Side-chain swaps in a nanobody against a DUF4242 domain-containing protein

How can a nanobody hold a surface where nonpolar side chains lie among exposed backbone and charged residues? The site on this DUF4242 domain-containing protein mixed helix, strand and loop, so a binder had to cover its greasy parts without stranding polar groups away from water. Every structure and outcome here was computed rather than measured, with binding predicted from a model's rating of the interface.

Target sequence: MARFLIERHIPGIEKMGPAELKAVARKSNNVLAELGSTIRWEHSFILNGKTFCVYEAPDEELIREHARLSGFPCNSILPVAGLLDPSMGE

Starting nanobody: EVQLVESGGGTVQPGGSLRLSCEVSGTTVDDNNLGWDRQAPGKQRELVATIYIFGVILYADSVKGRFAISRDKDKNTVYLEMNNLKPEDTAVYYCDVWRLNPGGILERLSWGQGTQVTVSS

Modelled complex:
Amino acid sequence: MARFLIERHIPGIEKMGPAELKAVARKSNNVLAELGSTIRWEHSFILNGKTFCVYEAPDEELIREHARLSGFPCNSILPVAGLLDPSMGE
Amino acid sequence: EVQLVESGGGTVQPGGSLRLSCEVSGTTVDDNNLGWDRQAPGKQRELVATIYIFGVILYADSVKGRFAISRDKDKNTVYLEMNNLKPEDTAVYYCDVWRLNPGGILERLSWGQGTQVTVSS
Repeated sequence: MARFLIERHIPGIEKMGPAELKAVARKSNNVLAELGSTIRWEHSFILNGKTFCVYEAPDEELIREHARLSGFPCNSILPVAGLLDPSMGE
Repeated sequence: EVQLVESGGGTVQPGGSLRLSCEVSGTTVDDNNLGWDRQAPGKQRELVATIYIFGVILYADSVKGRFAISRDKDKNTVYLEMNNLKPEDTAVYYCDVWRLNPGGILERLSWGQGTQVTVSS
């Protein structure tokens, strides 16, 4: 099980309100349920015309399969080597 | 090979209505993301409405509640119903079609020549 950062270029994503985002999330959740318990969506950051999504999965291929079934772009998939936060400097 | 032909533009008074049509050939409306953009003189092209293949419809804030995008599988056509038109809606309207390619990237297949909408008193 590894963590991945996924870049998705989705024109207009930053203009979506709560109802549209709910529909996007439901689409993602339905596909996750179809794929099983080995892939997990943690959260996503919405930027101008793109998202960066954080997923846990056994490999990159399952992330591409989720994207294909959802109809979401998958512009890059970057494995996360670790996390660094301010508490580590205390 | 993918071709888009817009029609239905014209001149209308403020408060009026128009329906734009976009006939698609070379692909199907069901297999693609579909959209309408517009460009007013001296301004940048802006998104008006999009049907995403993942099932979400998005409208620009300036047209929300007044415009409705739809598609007709049998006629392979995309529509934009425009109601309560305002002078600021004056622009050339373009239909576009986007596909998710095998590499997982959204790319525009084609866009049309545009249809003029003019809202004036």

Residues were numbered sequentially along each chain, not by an antibody scheme. At the start, the binder's CDR2 residues Y52, F54, V56 and L58 covered target residues between I10 and V24, with F54 also reaching F72. In CDR3, W98 met target P11, while L100, G104 and L106 lined the target loop from G71 to C74. All swaps were in the binder, and each variant was built on and compared with the baseline, the best design up to that point.

1. F54I+G104S was predicted to be severely damaging, and the model could not place the binder reliably. The F54 ring had bridged target M16, V24 and F72, and G104 had made a backbone hydrogen bond with target C74. Isoleucine offered less surface and serine restricted the backbone, but their effects could not be separated.

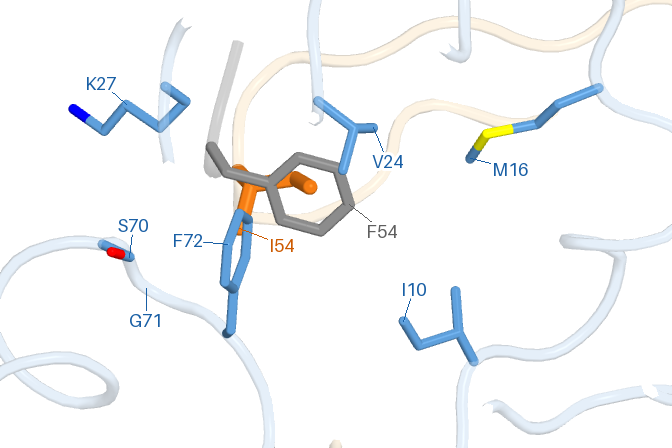
F54I, with the old side chain in gray, the new one in orange and target residues, including M16, V24 and F72, in blue. Each close-up shows one of several predicted models, with close polar atoms joined by dashes; a bond that most other predictions lack is treated as absent in the text.

2. Y52F+L58K+L106D was far inferior by the score, with no dependable binding mode. Binder Y52 had touched target I10 and M16 and hydrogen-bonded to the P11 backbone, a bond that phenylalanine's side chain cannot make. The other swaps put charges where leucines had lain against the target, at G12, K15 and M16 for L58 and at P73 for L106.

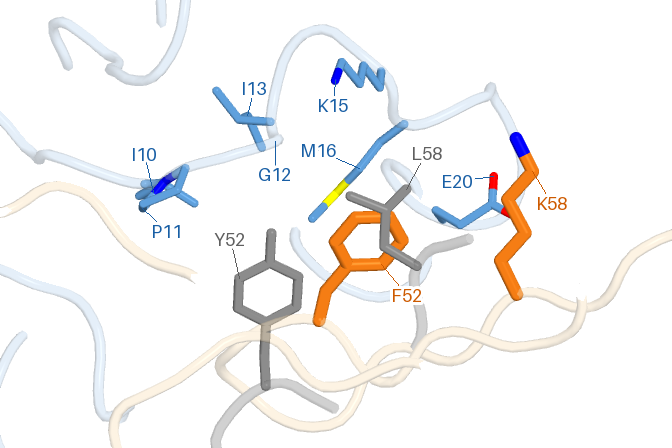
Y52F and L58K beside target I10, P11, K15 and M16.

3. F54S+G104L+L106V underperformed badly in silico and gave no convincing complex. Serine could hardly have filled the space among target M16, V24 and F72. The two CDR3 swaps also altered the residues facing target P73 and C74, so no single cause stood out.

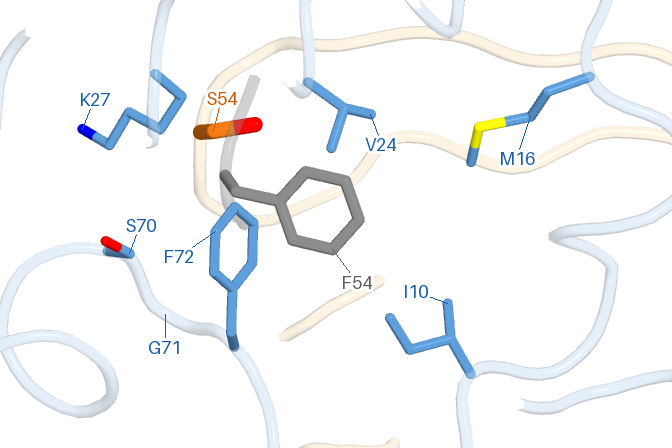
F54S laid onto the earlier design's pose, near target M16, V24 and F72.

4. L100P+G104L was predicted to be damaging. Binder L100 had covered target G71, F72 and P73, whereas proline reached only P73. Leucine at 104 lost the backbone bond to target C74 and merely grazed N75, and binder L106 left P73. New contacts from F54 to target I10 and from I105 to target H9 apparently did not make up for this.

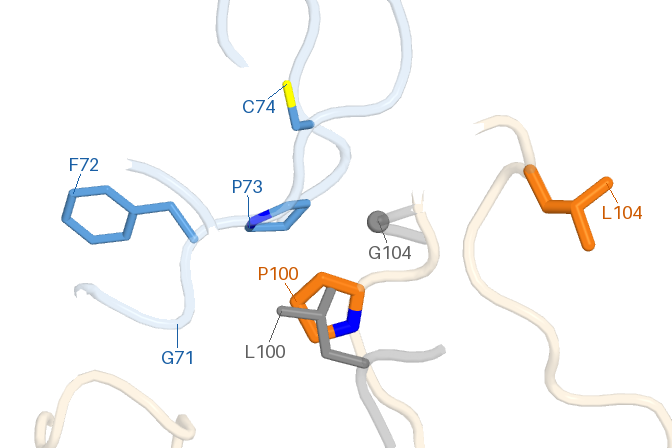
L100P and G104L along the target loop from G71 to C74.

5. L34V+W98R+G104R was far inferior by the score, and its placement was uncertain. L34, in CDR1, had no steady target contact, though changing it might have disturbed the nanobody's core. The arginines brought positive charge to positions that had supplied an aromatic face for target P11 and a backbone bond to C74.

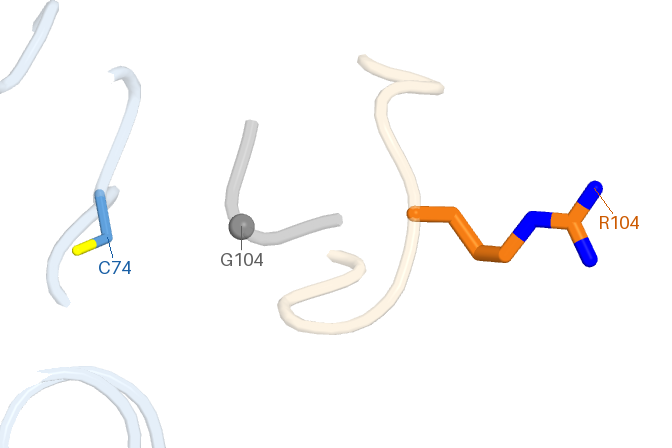
G104R laid onto the earlier design's pose, beside target C74.

6. T28S+G104Q+I105V outperformed the baseline in silico and replaced it. Glutamine kept the backbone bond with target C74, lay against R64 and C74, and added a hydrogen bond to the R64 backbone. Binder I53 also came to rest on target G71. Position 28 in CDR1 stayed clear of the target and position 105 still only brushed N75, making glutamine's long, neutral amide the likeliest contributor, although it was not tested alone.

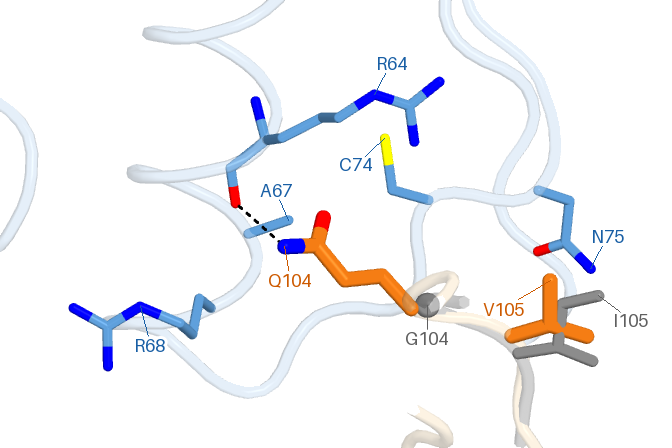
G104Q and I105V near target R64, C74 and N75.

7. I57R+L58E+V105N was predicted to be highly damaging, leaving no trustworthy pose. Binder I57 and V105 had only skimmed target E20 and N75, whereas L58 had lain across G12, K15 and M16. Arginine and glutamate might have been expected to pair with E20 and K15, but any such attraction seemingly failed to offset the loss of nonpolar surface.

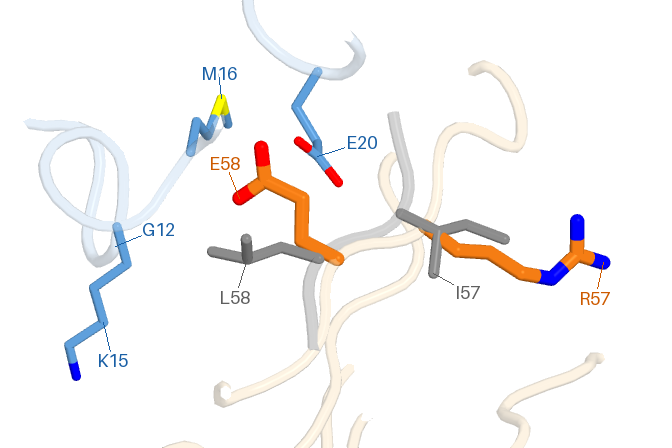
L58E and I57R laid onto the earlier design's pose, near target K15, M16 and E20.

8. N33T+V105I was superior by the score and became the baseline. Position 33 in CDR1 made no steady target contact before or after, and the restored isoleucine at 105 glanced off target N75 just as valine had. The contacts did not explain the gain.

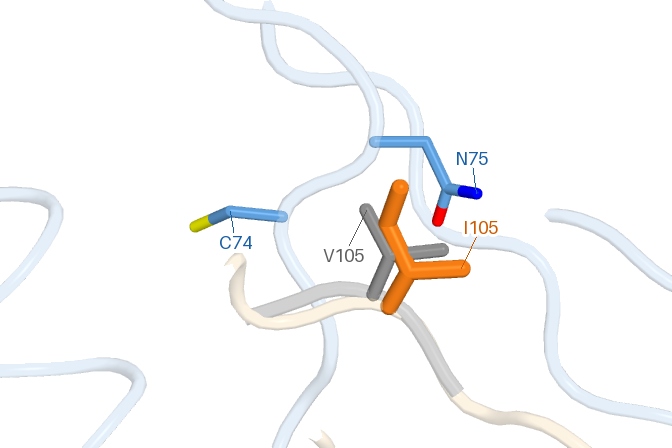
V105I beside target C74 and N75.

9. Y52K+I105V underperformed heavily in silico, and the binder could not be docked with confidence. Valine at 105 had already been part of an earlier baseline, so suspicion fell on the lysine. A flexible, charged chain was probably a poor substitute for a ring that covered target I10 and M16 while holding a hydroxyl to the P11 backbone.

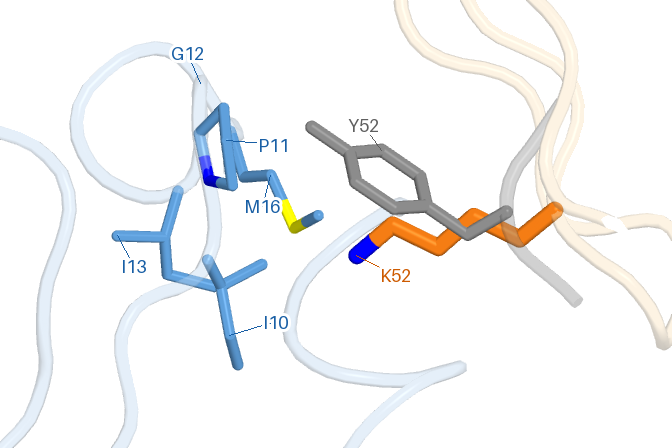
Y52K laid onto the earlier design's pose, near target I10, P11 and M16.

10. F54I was predicted to be strongly damaging on its own. Isoleucine kept target V24 and F72 and reached K27, but it lost M16, and neighboring binder V56 lost V24. Being hydrophobic was evidently not enough here: the broad phenyl ring seemed necessary to span the gap between M16 and F72.

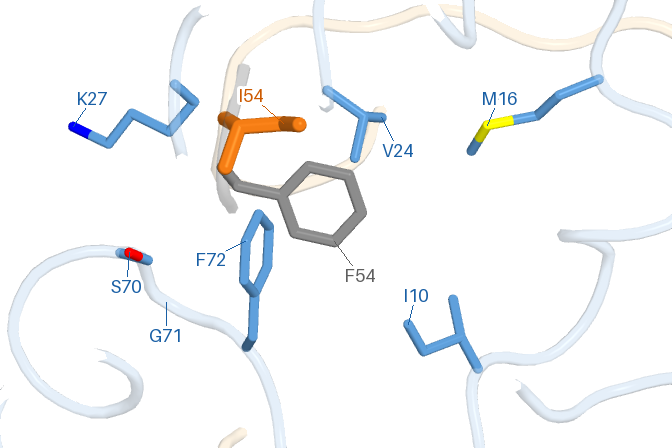
F54I among target M16, V24, K27 and F72.

11. Y52W+I53V+L58D was far inferior by the score, with no reliable arrangement of the two chains. Tryptophan remained aromatic but was bulkier and lacked tyrosine's hydroxyl for the target P11 backbone. Valine shortened the side chain touching target G71, and aspartate set a charge where leucine had covered M16. Any of the three could have contributed.

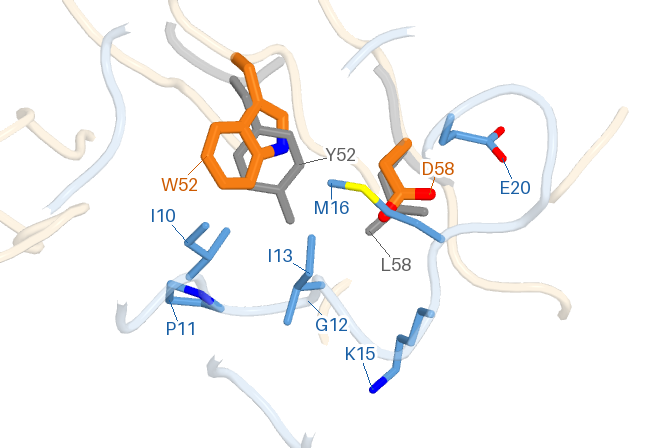
Y52W and L58D laid onto the earlier design's pose, near target P11, K15 and M16.

12. I53N was predicted to be advantageous and was carried forward. Isoleucine had simply leaned on target G71, while asparagine formed a hydrogen bond to its backbone. Glycine leaves its main chain accessible, which plausibly suited a small amide. The neighbors adjusted too: binder F54 exchanged target V24 for G71, and L58 gained E20.

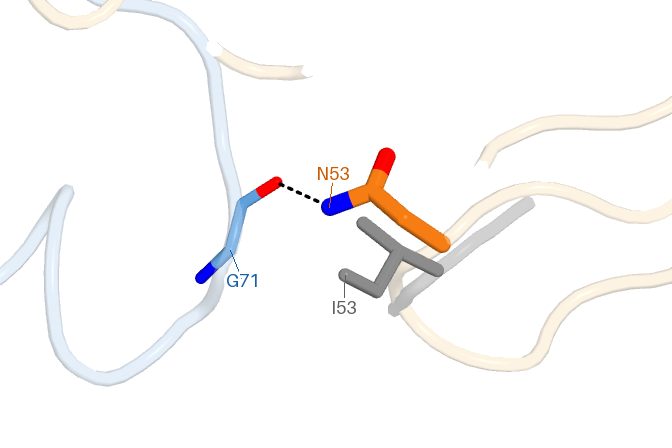
I53N beside target G71.

13. V56N+L58W underperformed by a wide margin in silico and yielded no credible complex. Binder V56 had sat against E20, A23 and V24 of the target helix, a largely nonpolar patch with little to offer an amide. Tryptophan may also have been too large for leucine's place beside target G12, K15, M16 and E20.

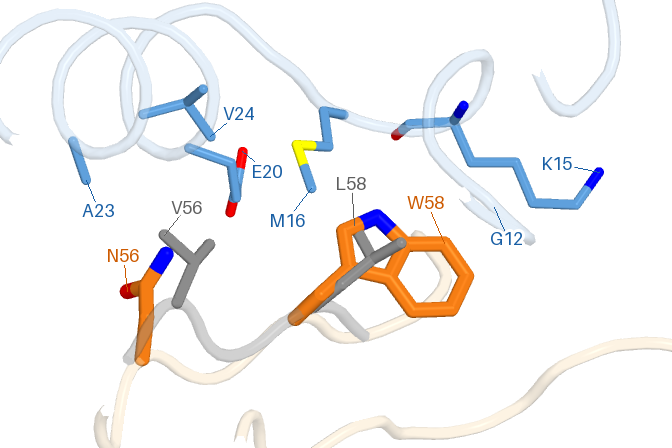
L58W and V56N laid onto the earlier design's pose, near target K15, M16, A23 and V24.

14. N53Q+Q104D+I105D was predicted to be very damaging. Glutamine at 53 preserved the bond to target G71, so the trouble more likely lay in CDR3. Binder Q104 had been bonding to both the backbone and side chain of target R64, as well as to the C74 backbone. Aspartate lost all of these, making only a backbone hydrogen bond to N75, which D105 hardly reached. Binder L100 also lost target G71 and F72, and L58 lost E20.

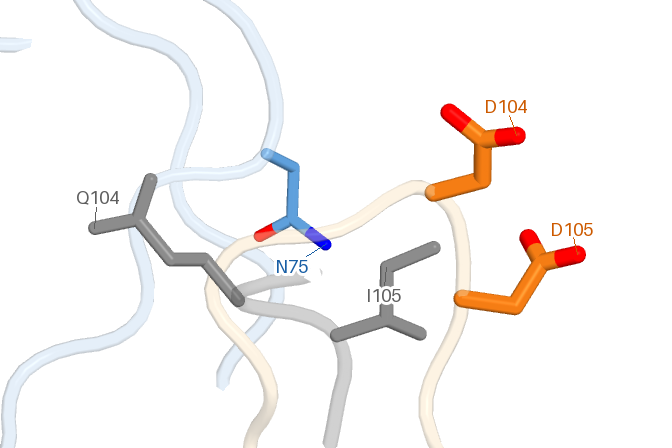
Q104D and I105D near target N75, with the old binder laid onto the new pose.

15. N53E+L58Y was markedly inferior by the score. Glutamate touched target G71 without hydrogen-bonding to it, and tyrosine kept only K15 of leucine's partners, giving up G12, M16 and E20. Binder F54 regained target V24, but that apparently counted for little against the two weakened positions.

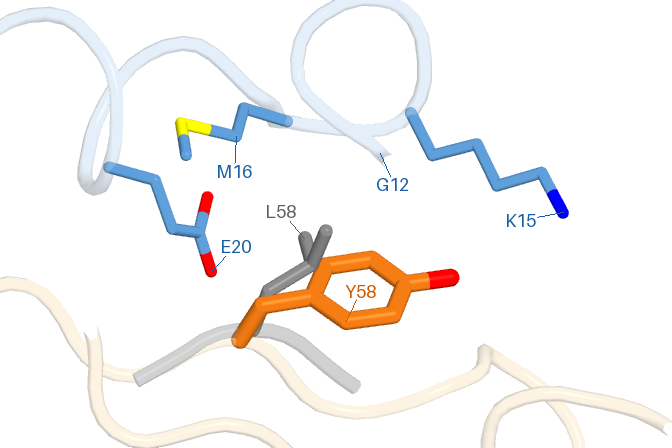
L58Y near target G12, K15, M16 and E20.

16. V56Y+L100W+L106K underperformed drastically in silico, and the model settled on no firm pose. Large rings replaced the aliphatic side chains fitted against target A23 and V24 and against the loop from G71 to P73, perhaps crowding both surfaces. Lysine also added a charge where leucine had met target P73.

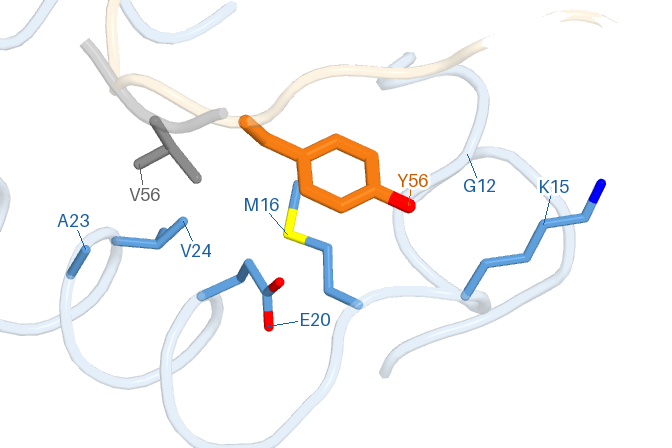
V56Y near target M16, E20, A23 and V24.

17. Y52R was predicted to be severely damaging, and this swap alone left the binder without an assured position. Arginine can donate hydrogen bonds, but it presumably could not reproduce tyrosine's combination of a ring against target I10 and M16 and a hydroxyl at the P11 backbone. This supported the suspicion about lysine in variant 9.

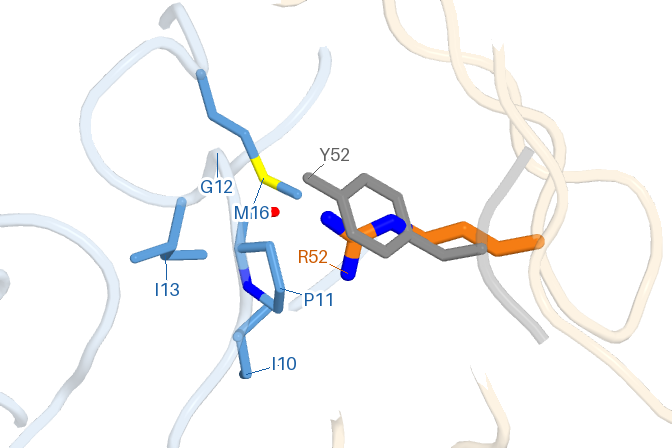
Y52R laid onto the earlier design's pose, near target I10, P11 and M16.

18. N53D was inferior by the score. Although nearly the same shape as asparagine, aspartate lost the hydrogen bond and scarcely met target G71. Binder L58 also lost target E20, while F54 regained V24. Since asparagine and glutamine had made the bond and neither acid did, position 53 probably acted as a donor to the G71 carbonyl.

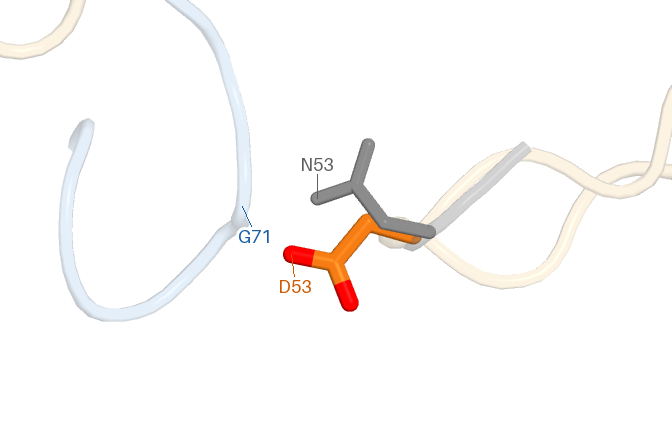
N53D beside target G71.

19. V56A+L100Y was predicted to be highly damaging. Alanine seemed too short for the target helix, only brushing M16, E20, A23 and V24. Tyrosine kept target P73 and found a hydrogen bond to the H9 backbone, but gave up G71 and F72. Binder F54 picked up target V24, while L58 lost E20 and Q104 lost its side-chain bond and packing with R64. The new hydrogen bond thus came with losses across the interface.

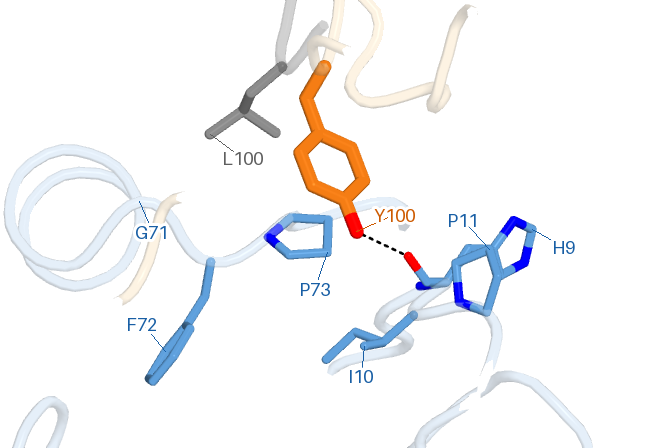
L100Y among target H9, G71, F72 and P73.

The best design overall was variant 12, which carried T28S+N33T+I53N+G104Q relative to the start, with position 105 back at isoleucine. It was far superior to the starting nanobody by the score. Its confidently predicted interface also included a salt bridge from binder framework residue K64 to target E20.

Final nanobody: EVQLVESGGGTVQPGGSLRLSCEVSGTSVDDNTLGWDRQAPGKQRELVATIYNFGVILYADSVKGRFAISRDKDKNTVYLEMNNLKPEDTAVYYCDVWRLNPGQILERLSWGQGTQVTVSS

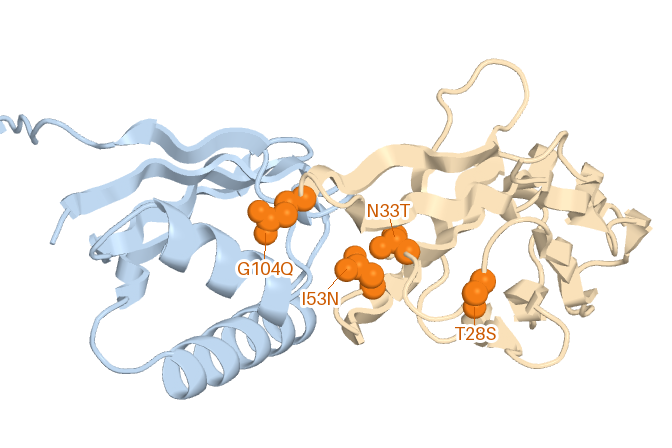
The whole final complex, with the target in pale blue, the binder in pale orange and the side chains that differ from the start as orange spheres.

For this target, the predictions favored a closely fitted nonpolar center with neutral hydrogen-bonding groups around it. In CDR2, that meant tyrosine at 52 for target I10, M16 and the P11 backbone, phenylalanine at 54 between M16 and F72, and a small amide at 53 for the G71 backbone. Single swaps supported each of these. The evidence elsewhere came from combined swaps and was less certain. It favored valine at 56 against the target helix, leucine at 58 beside M16, tryptophan at 98 on P11, leucines at 100 and 106 around P73, and glutamine at 104 linking R64 and C74.

The predictions argued against charge at binder positions 52 and 53 and against losing the ring at 54. More tentatively, they disfavored charge at 58, 98, 104 and 106, even where an opposite charge lay nearby, and much larger or smaller side chains at 56 and 100. The new hydrogen bonds that accompanied predicted gains were those that left the nonpolar center largely intact.